# Designing a minibinder against a bacterial thioesterase domain

The target is a thioesterase domain-containing protein from Pseudomonadota, or possibly one domain of it. Its site spans helices, strands and loops, mixing aromatic and aliphatic side chains with charged ones.

Target sequence: MVASIFDDFPSPSSARLLGWEMKGFDAEARTIEIGFQLDDRFLNPAGTVQGGFLAAMLDDTQGPCLFAASEGTVYAPTIDFHVVCLKPARPGRFTGKGRVVSLGKTIAVTEAELFDEGGSMVARGTFTGRVMEGAMARRGEK

The binder has 73 residues in three helices.

Starting sequence: SSLLEAVKAAIRELAEAALRSGDPAAIREAIDEVIEIYAEVMIHMSDYLSDEEAEELRRYFREILRRLREALQ

Co-folded model of the target and the binder:
Amino acid sequence: MVASIFDDFPSPSSARLLGWEMKGFDAEARTIEIGFQLDDRFLNPAGTVQGGFLAAMLDDTQGPCLFAASEGTVYAPTIDFHVVCLKPARPGRFTGKGRVVSLGKTIAVTEAELFDEGGSMVARGTFTGRVMEGAMARRGEK
Amino acid sequence: SSLLEAVKAAIRELAEAALRSGDPAAIREAIDEVIEIYAEVMIHMSDYLSDEEAEELRRYFREILRRLREALQ
């Protein structure tokens, strides 16, 4: 991995709230692996990570997967998603694993799974997005 | 900018090493790595690139991928 090129360019703090880090991409399988790092800012009153942030990590796994699988030509704003929170999650490191299920002309379907540091699945989701080809020429529409 | 030149250099180095090897597995791995780098830059580091620089990077990225894929065929 050629991570050294990023050592000289600090990531924008506001853009990486969840500690997002690219871990790998498989172009043939259309799968991605993303790392995350959360601290206690993300807890619910019970002391576990609030479910909305689990969903955010899943979304930040599936979206990059689709972008990478389309070689940067497709942005598909989410129409809907379904997330199941499977077990309580504690602050720390997480791994998101995403895949493209289907990429059509108008609709994209992706899936993502989220694992805690011990390797247990804490959440998973399915996402449906509206395909917007050519929109990637406008960087801000990620 | 220095980000644009660093990314282009990294993509070029990965592609050239894989092409010199002639090994299909190394070429497939280079395709994956080039896409990883491009995606991370465009998703999270685009603020360091002007619109013109982002377009230059996209053109370069597509050319590199084309060369890698032709070598697999």

All structures and binding changes here are computed rather than measured in a laboratory. Each variant carries mutations in the binder and is compared with the parent sequence, meaning the best design so far.

## I35H

Binder Ile35, in helix 2, rests against target Phe25 and Ala68. Is binding enhanced by the I35H variant?

Prediction: No, greatly diminished.

The variant has no reliable bound arrangement. A polar imidazole probably suits this hydrophobic patch poorly, and Ile35 stays.

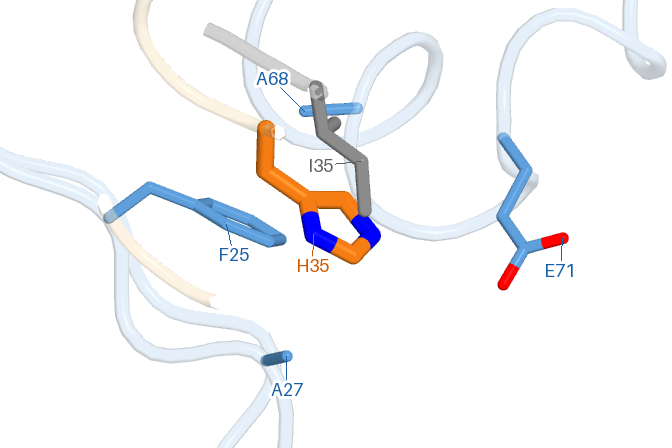
I35H, with the old side chain gray, the new one orange, and target Phe25, Ala27, Ala68 and Glu71 blue. Dashes in these pictures mark polar contacts in a single prediction; some don't hold up in repeat predictions, and the text doesn't count them.

## E36K+R62M

Binder Glu36, in helix 2, lies against target Met22, Gly24 and Phe25, hydrogen bonding to the Phe25 backbone. Binder Arg62, in helix 3, grazes target Glu71 and Thr73. If E36K+R62M were made, would binding suffer?

Prediction: Yes, it would suffer badly.

No dependable complex emerges, so contacts cannot show which mutation is responsible. Neither is kept.

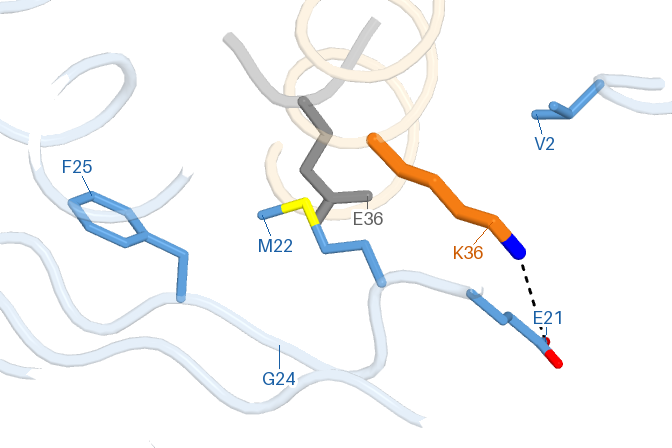
E36K beside target Met22, Gly24 and Phe25.

## H44W

Binder His44, in helix 2, touches target Trp20. Is the H44W variant a stronger or weaker binder than the parent sequence?

Prediction: Stronger.

The tryptophan keeps that contact and reaches target Ala15 and Arg16, while binder Glu40 gains a salt bridge to Arg16. The larger indole probably covers surface that histidine leaves exposed. H44W is carried forward.

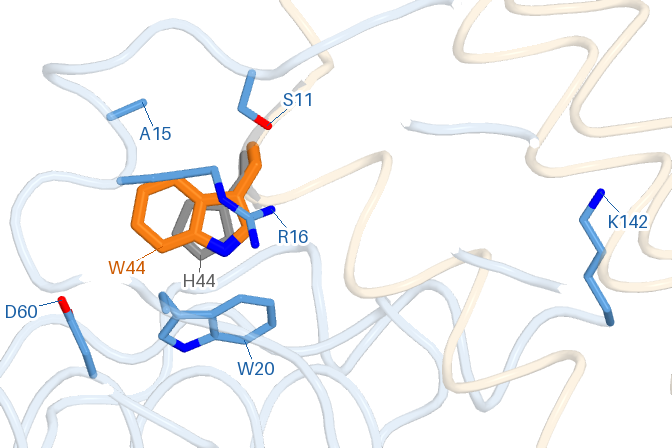
H44W with target Ala15, Arg16 and Trp20.

## A6R+V41T

Binder Ala6, in helix 1, scarcely reaches target Ile5 and Phe9, and binder Val41, in helix 2, meets target Phe6. Would A6R+V41T be preferred over the parent sequence for engaging the target?

Prediction: Yes, it is expected to bind better.

The arginine lies along target Ile5, Asp8 and Phe9 and forms a salt bridge with Asp8, while the threonine still meets Phe6. Arginine's reach and charge are a plausible explanation, though neither mutation is tested alone. Both join the parent sequence.

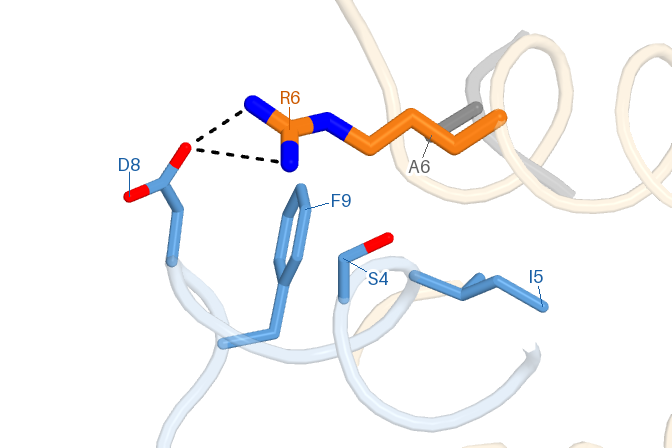
A6R with target Ile5, Asp8 and Phe9.

## R6P+E40R

Binder Arg6 holds the contacts just described, and binder Glu40, in helix 2, leans on target Phe6 and Trp20. How is the thermodynamic favourability of binding affected by R6P+E40R?

Prediction: It goes down.

The proline touches only target Phe9, giving up the salt bridge, and the new arginine touches only target Phe6. Proline may also distort helix 1, but either mutation could contribute. Both are dropped.

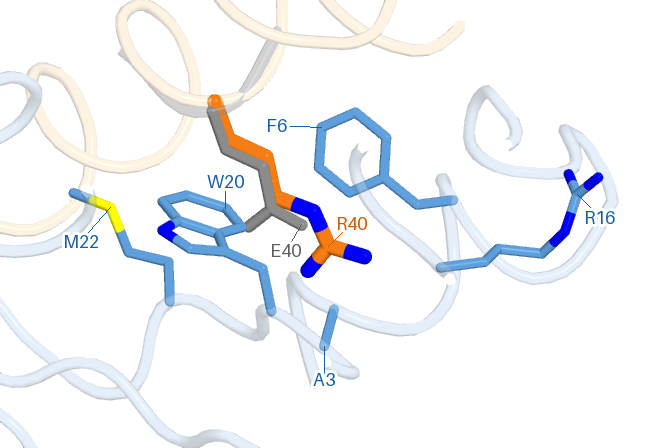
E40R near target Phe6, Arg16 and Trp20.

## T41Y+I43Y

In binder helix 2, Thr41 contacts target Phe6, and Ile43 sits against target Pro64 and Phe67. At a best estimate, does T41Y+I43Y strengthen, weaken or preserve binding?

Prediction: Weakens it greatly, by this estimate.

Both tyrosines retain the old partners, and binder Tyr43 adds target Gly63 and Tyr75. However, binder Arg6, Ala39 and Met45 lose touch with target Ile5, Phe67 and Ser11, respectively. The bulky rings may hold the surfaces apart. The parent sequence stands.

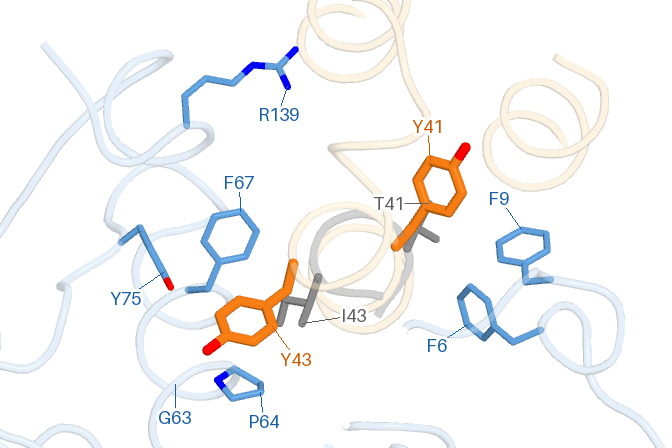
T41Y+I43Y among target Phe6, Gly63, Pro64, Phe67 and Tyr75.

## I31T+Y38L

Binder Ile31 and Tyr38, both in helix 2, only brush the target, the former at Ala27 and the latter at Glu71 and Gly72. Is binding enhanced by I31T+Y38L?

Prediction: No, sharply diminished.

The threonine makes no lasting contact, while the leucine meets target Phe67, Glu71 and Gly72. The binder shifts, and its Asp32 leaves target Phe25 and Asp26. The original residues may help support the binder's fold or orientation, and both stay.

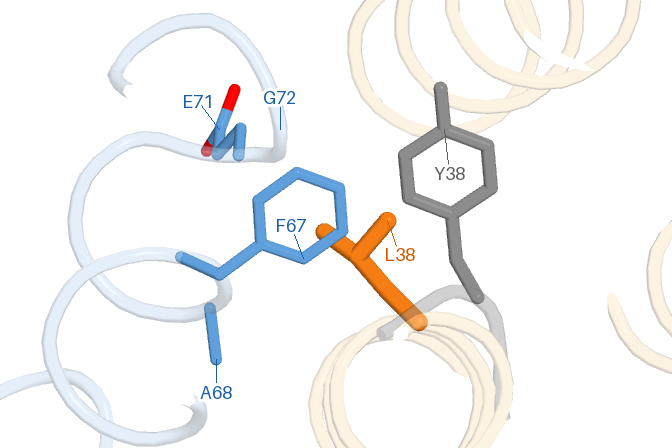
Y38L with target Phe67, Ala68, Glu71 and Gly72.

## I35N+I43L

Binder Ile35 covers target Phe25 and Ala68, and binder Ile43 covers target Pro64 and Phe67. If I35N+I43L were made, would binding suffer?

Prediction: Yes, severely.

The binder cannot be placed with confidence. As with histidine, a polar side chain at position 35 is a likely cause, although the leucine's effect is not separated. Neither mutation is retained.

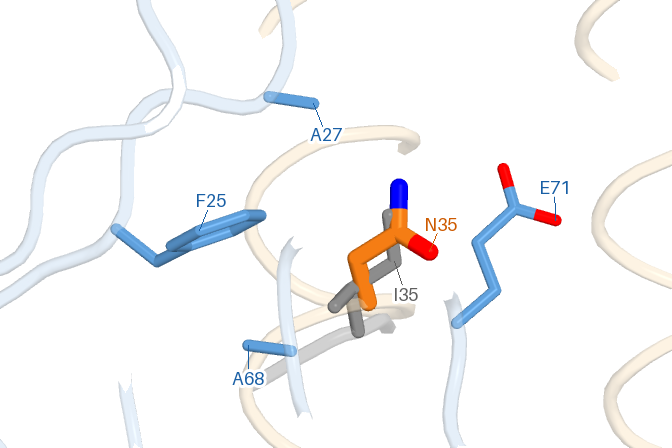
I35N, laid onto the earlier design's pose, with target Phe25, Ala27, Ala68 and Glu71.

## R69A

Binder Arg69, in helix 3, forms a salt bridge with target Glu71. Is the R69A variant a stronger or weaker binder than the parent sequence?

Prediction: Weaker.

Alanine has no persistent contact with the target. Because this mutation comes alone, the lost charge pair is the simplest explanation. Arg69 remains.

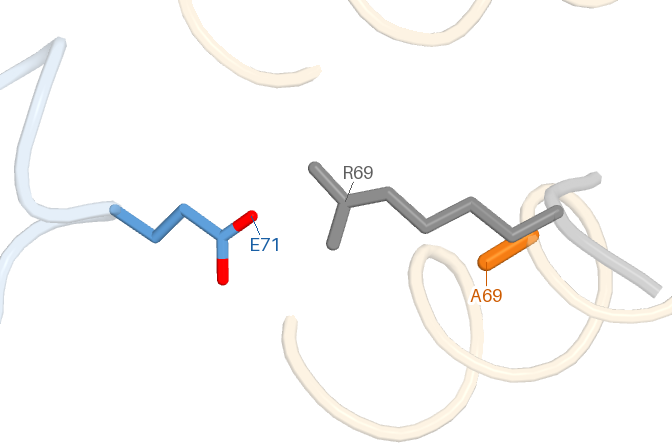
R69A opposite target Glu71.

## I35V+Y48F

Binder Ile35 meets target Phe25 and Ala68. Binder Tyr48, late in helix 2, touches target Phe9 and Pro10 and hydrogen bonds to the Pro10 backbone. Would I35V+Y48F be preferred for engaging the target?

Prediction: No, the parent sequence is expected to bind far better.

Both new residues keep their packing partners, but the hydrogen bond to Pro10 disappears and valine offers less hydrophobic bulk. Either loss could matter, conservative as these mutations look. Both are discarded.

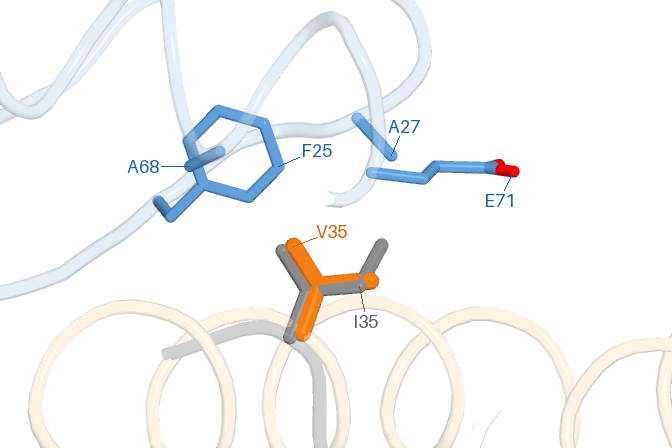
I35V beside target Phe25 and Ala68.

## D32S+E36A

In helix 2, binder Asp32 touches target Phe25, hydrogen bonds to the backbone of target Ala27, and sits against the similarly charged target Asp26. Binder Glu36 contacts target Met22, Gly24 and Phe25, including the Phe25 backbone. How does D32S+E36A affect the thermodynamic favourability of binding?

Prediction: It goes up.

Serine keeps the Phe25 contact and Ala27 hydrogen bond without the negative charge, while alanine touches only Met22. Binder Arg28 gains a salt bridge to target Glu28, and binder Ile35 reaches target Glu71. Reduced repulsion near this acidic stretch may outweigh the glutamate's lost contacts. Both mutations are carried forward, their separate effects unknown.

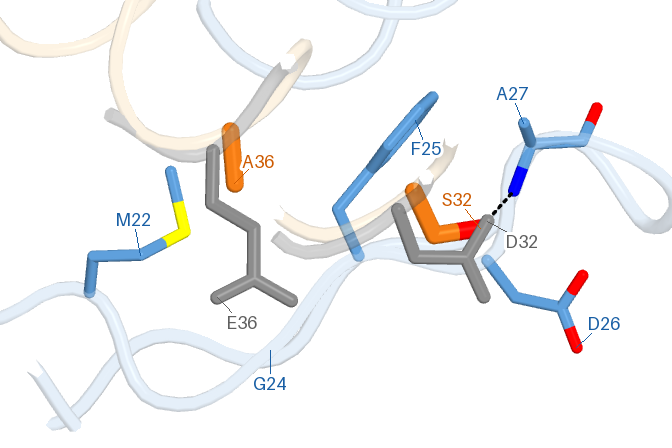
D32S+E36A along target Met22, Gly24, Phe25, Asp26 and Ala27.

## A39Q

Binder Ala39, midway along helix 2, nestles against target Phe67 and Ala68. What is your best estimate: does A39Q strengthen, weaken or preserve binding?

Prediction: Weakens it drastically, by this estimate.

No trustworthy bound structure is found. The space probably cannot accommodate a long polar side chain, and Ala39 is retained.

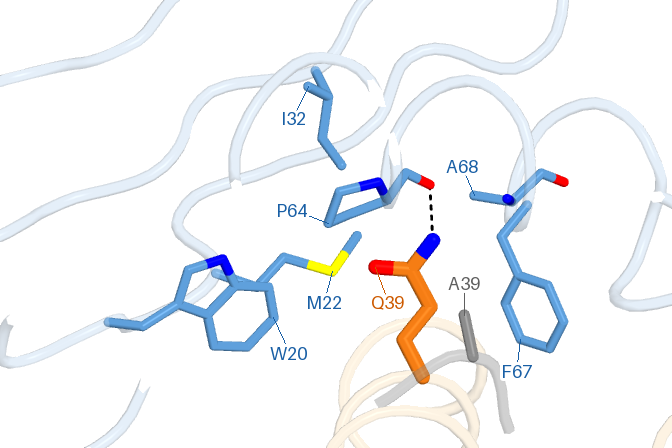
A39Q amid target Trp20, Met22, Pro64, Phe67 and Ala68.

## L3Y+E40Q

Binder Leu3, in helix 1, lies against target Phe6 and Phe9, and binder Glu40 against target Phe6 and Trp20. Is binding enhanced by L3Y+E40Q?

Prediction: No, diminished.

Both replacements keep these partners, and glutamine adds target Met22, but binder Arg6 loses target Ile5. These contacts do not clearly explain the decline. The parent sequence is unchanged.

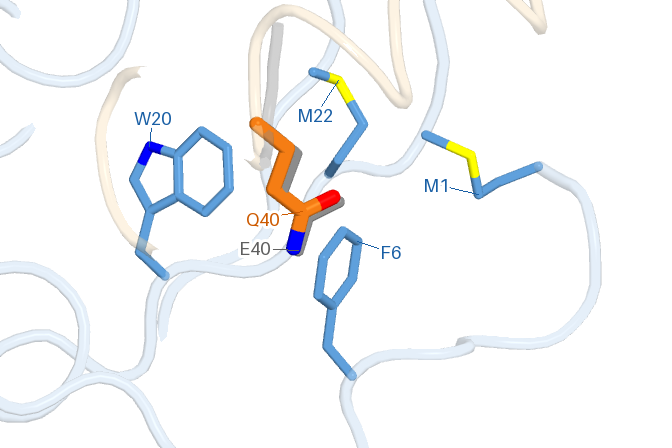
E40Q with target Phe6, Trp20 and Met22.

## L3F+R69G

Binder Leu3 touches target Phe6 and Phe9, while binder Arg69 pairs with target Glu71. If L3F+R69G were made, would binding suffer?

Prediction: Yes, it would.

Phenylalanine meets the same rings, but glycine offers no salt bridge. Binder Ile35 also loses target Glu71, and binder Thr41 loses target Phe6. Given R69A, removing the arginine could suffice, leaving the effect of L3F uncertain. Neither is adopted.

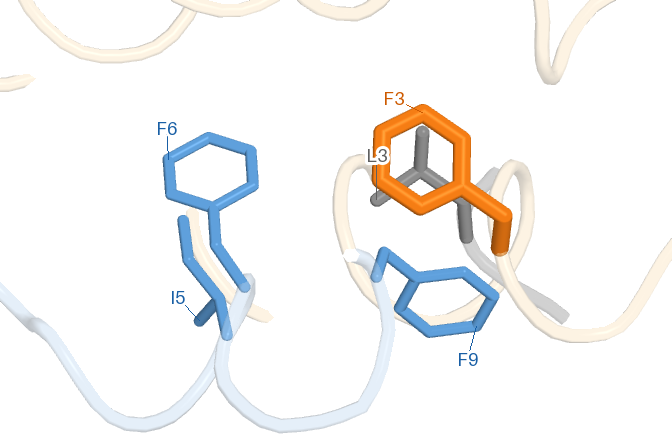
L3F next to target Ile5, Phe6 and Phe9.

## L3K+A39S

Binder Leu3 and Ala39 occupy nonpolar patches, the former on target Phe6 and Phe9, the latter on target Phe67 and Ala68. Is L3K+A39S a stronger or weaker binder than the parent sequence?

Prediction: Weaker.

Lysine keeps Phe9 and hydrogen bonds to the backbone of target Asp8, but leaves Phe6. Serine keeps alanine's partners, while binder Arg6, Ser32 and Ile35 lose some packing. Added polarity at either patch may be responsible, and both mutations are set aside.

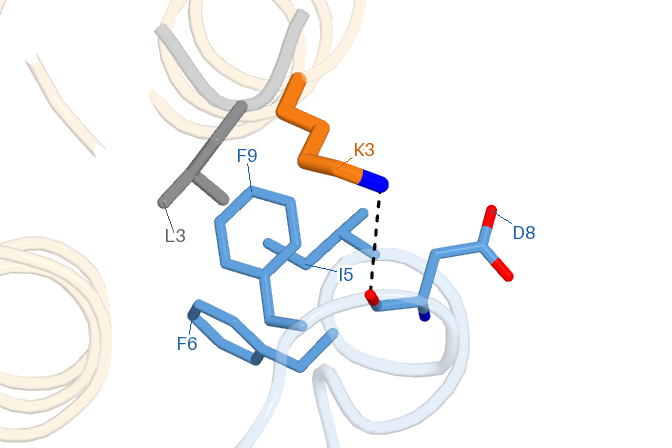
L3K with target Phe6, Asp8 and Phe9.

## S50D

Binder Ser50, in the loop after helix 2, only skims target Arg139. Would S50D be preferred over the parent sequence for engaging the target?

Prediction: No; they are expected to bind about equally.

Despite its opposite charge, aspartate forms no stable contact with that arginine, suggesting that this position contributes little. Ser50 stays.

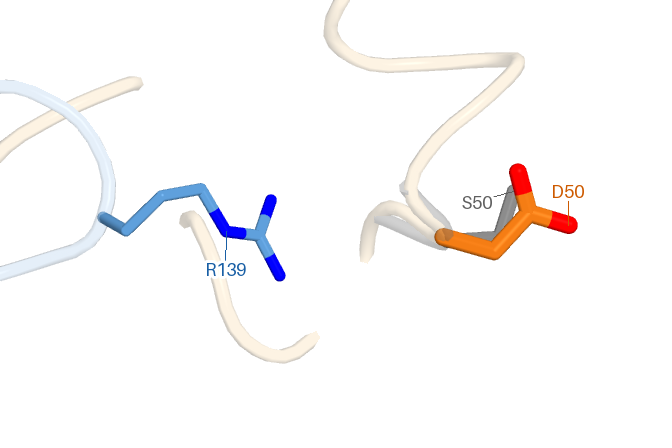
S50D near target Arg139.

## The resulting design

The best design is A6R+D32S+E36A+V41T+H44W. It is predicted to bind far better than the starting sequence, and its interface is modelled with confidence.

Final sequence: SSLLERVKAAIRELAEAALRSGDPAAIREAISEVIAIYAETMIWMSDYLSDEEAEELRRYFREILRRLREALQ

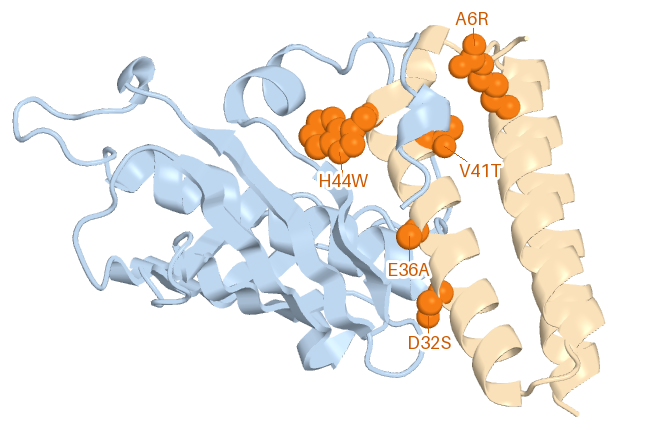
The whole final complex, with the target pale blue, the binder pale orange, and side chains that differ from the start as orange spheres.

## What this target wants from a binder

The predictions favor a closely fitted helix 2 at the centre of the interface. Binder position 35 suits isoleucine against target Phe25 and Ala68, and position 39 suits a small alanine against target Phe67 and Ala68. Position 44 has room for tryptophan, which in the final model touches target Pro12, Ala15, Trp20 and Asp60. Binder Glu40, Ile43 and Tyr48 also appear worth keeping, though they are changed only alongside other residues.

Around this centre, the predictions favor complementary charges: binder Arg6, Arg28 and Arg69 face target Asp8, Glu28 and Glu71, respectively. Binder Asp47 and Asp51 pair with target Lys142 and Arg139, although no variant tests them. Small neutral residues at binder positions 32 and 36 are favored as a pair near the target's acidic stretch, and binder Leu3 supplies a nonpolar partner for target Phe6 and Phe9.

The predictions argue against polar residues at binder position 35, a long side chain at 39, and removal of Arg69. More tentatively, they discourage proline at 6, tyrosines together at 41 and 43, and replacing Ile31 and Tyr38 together, however little those residues touch the target.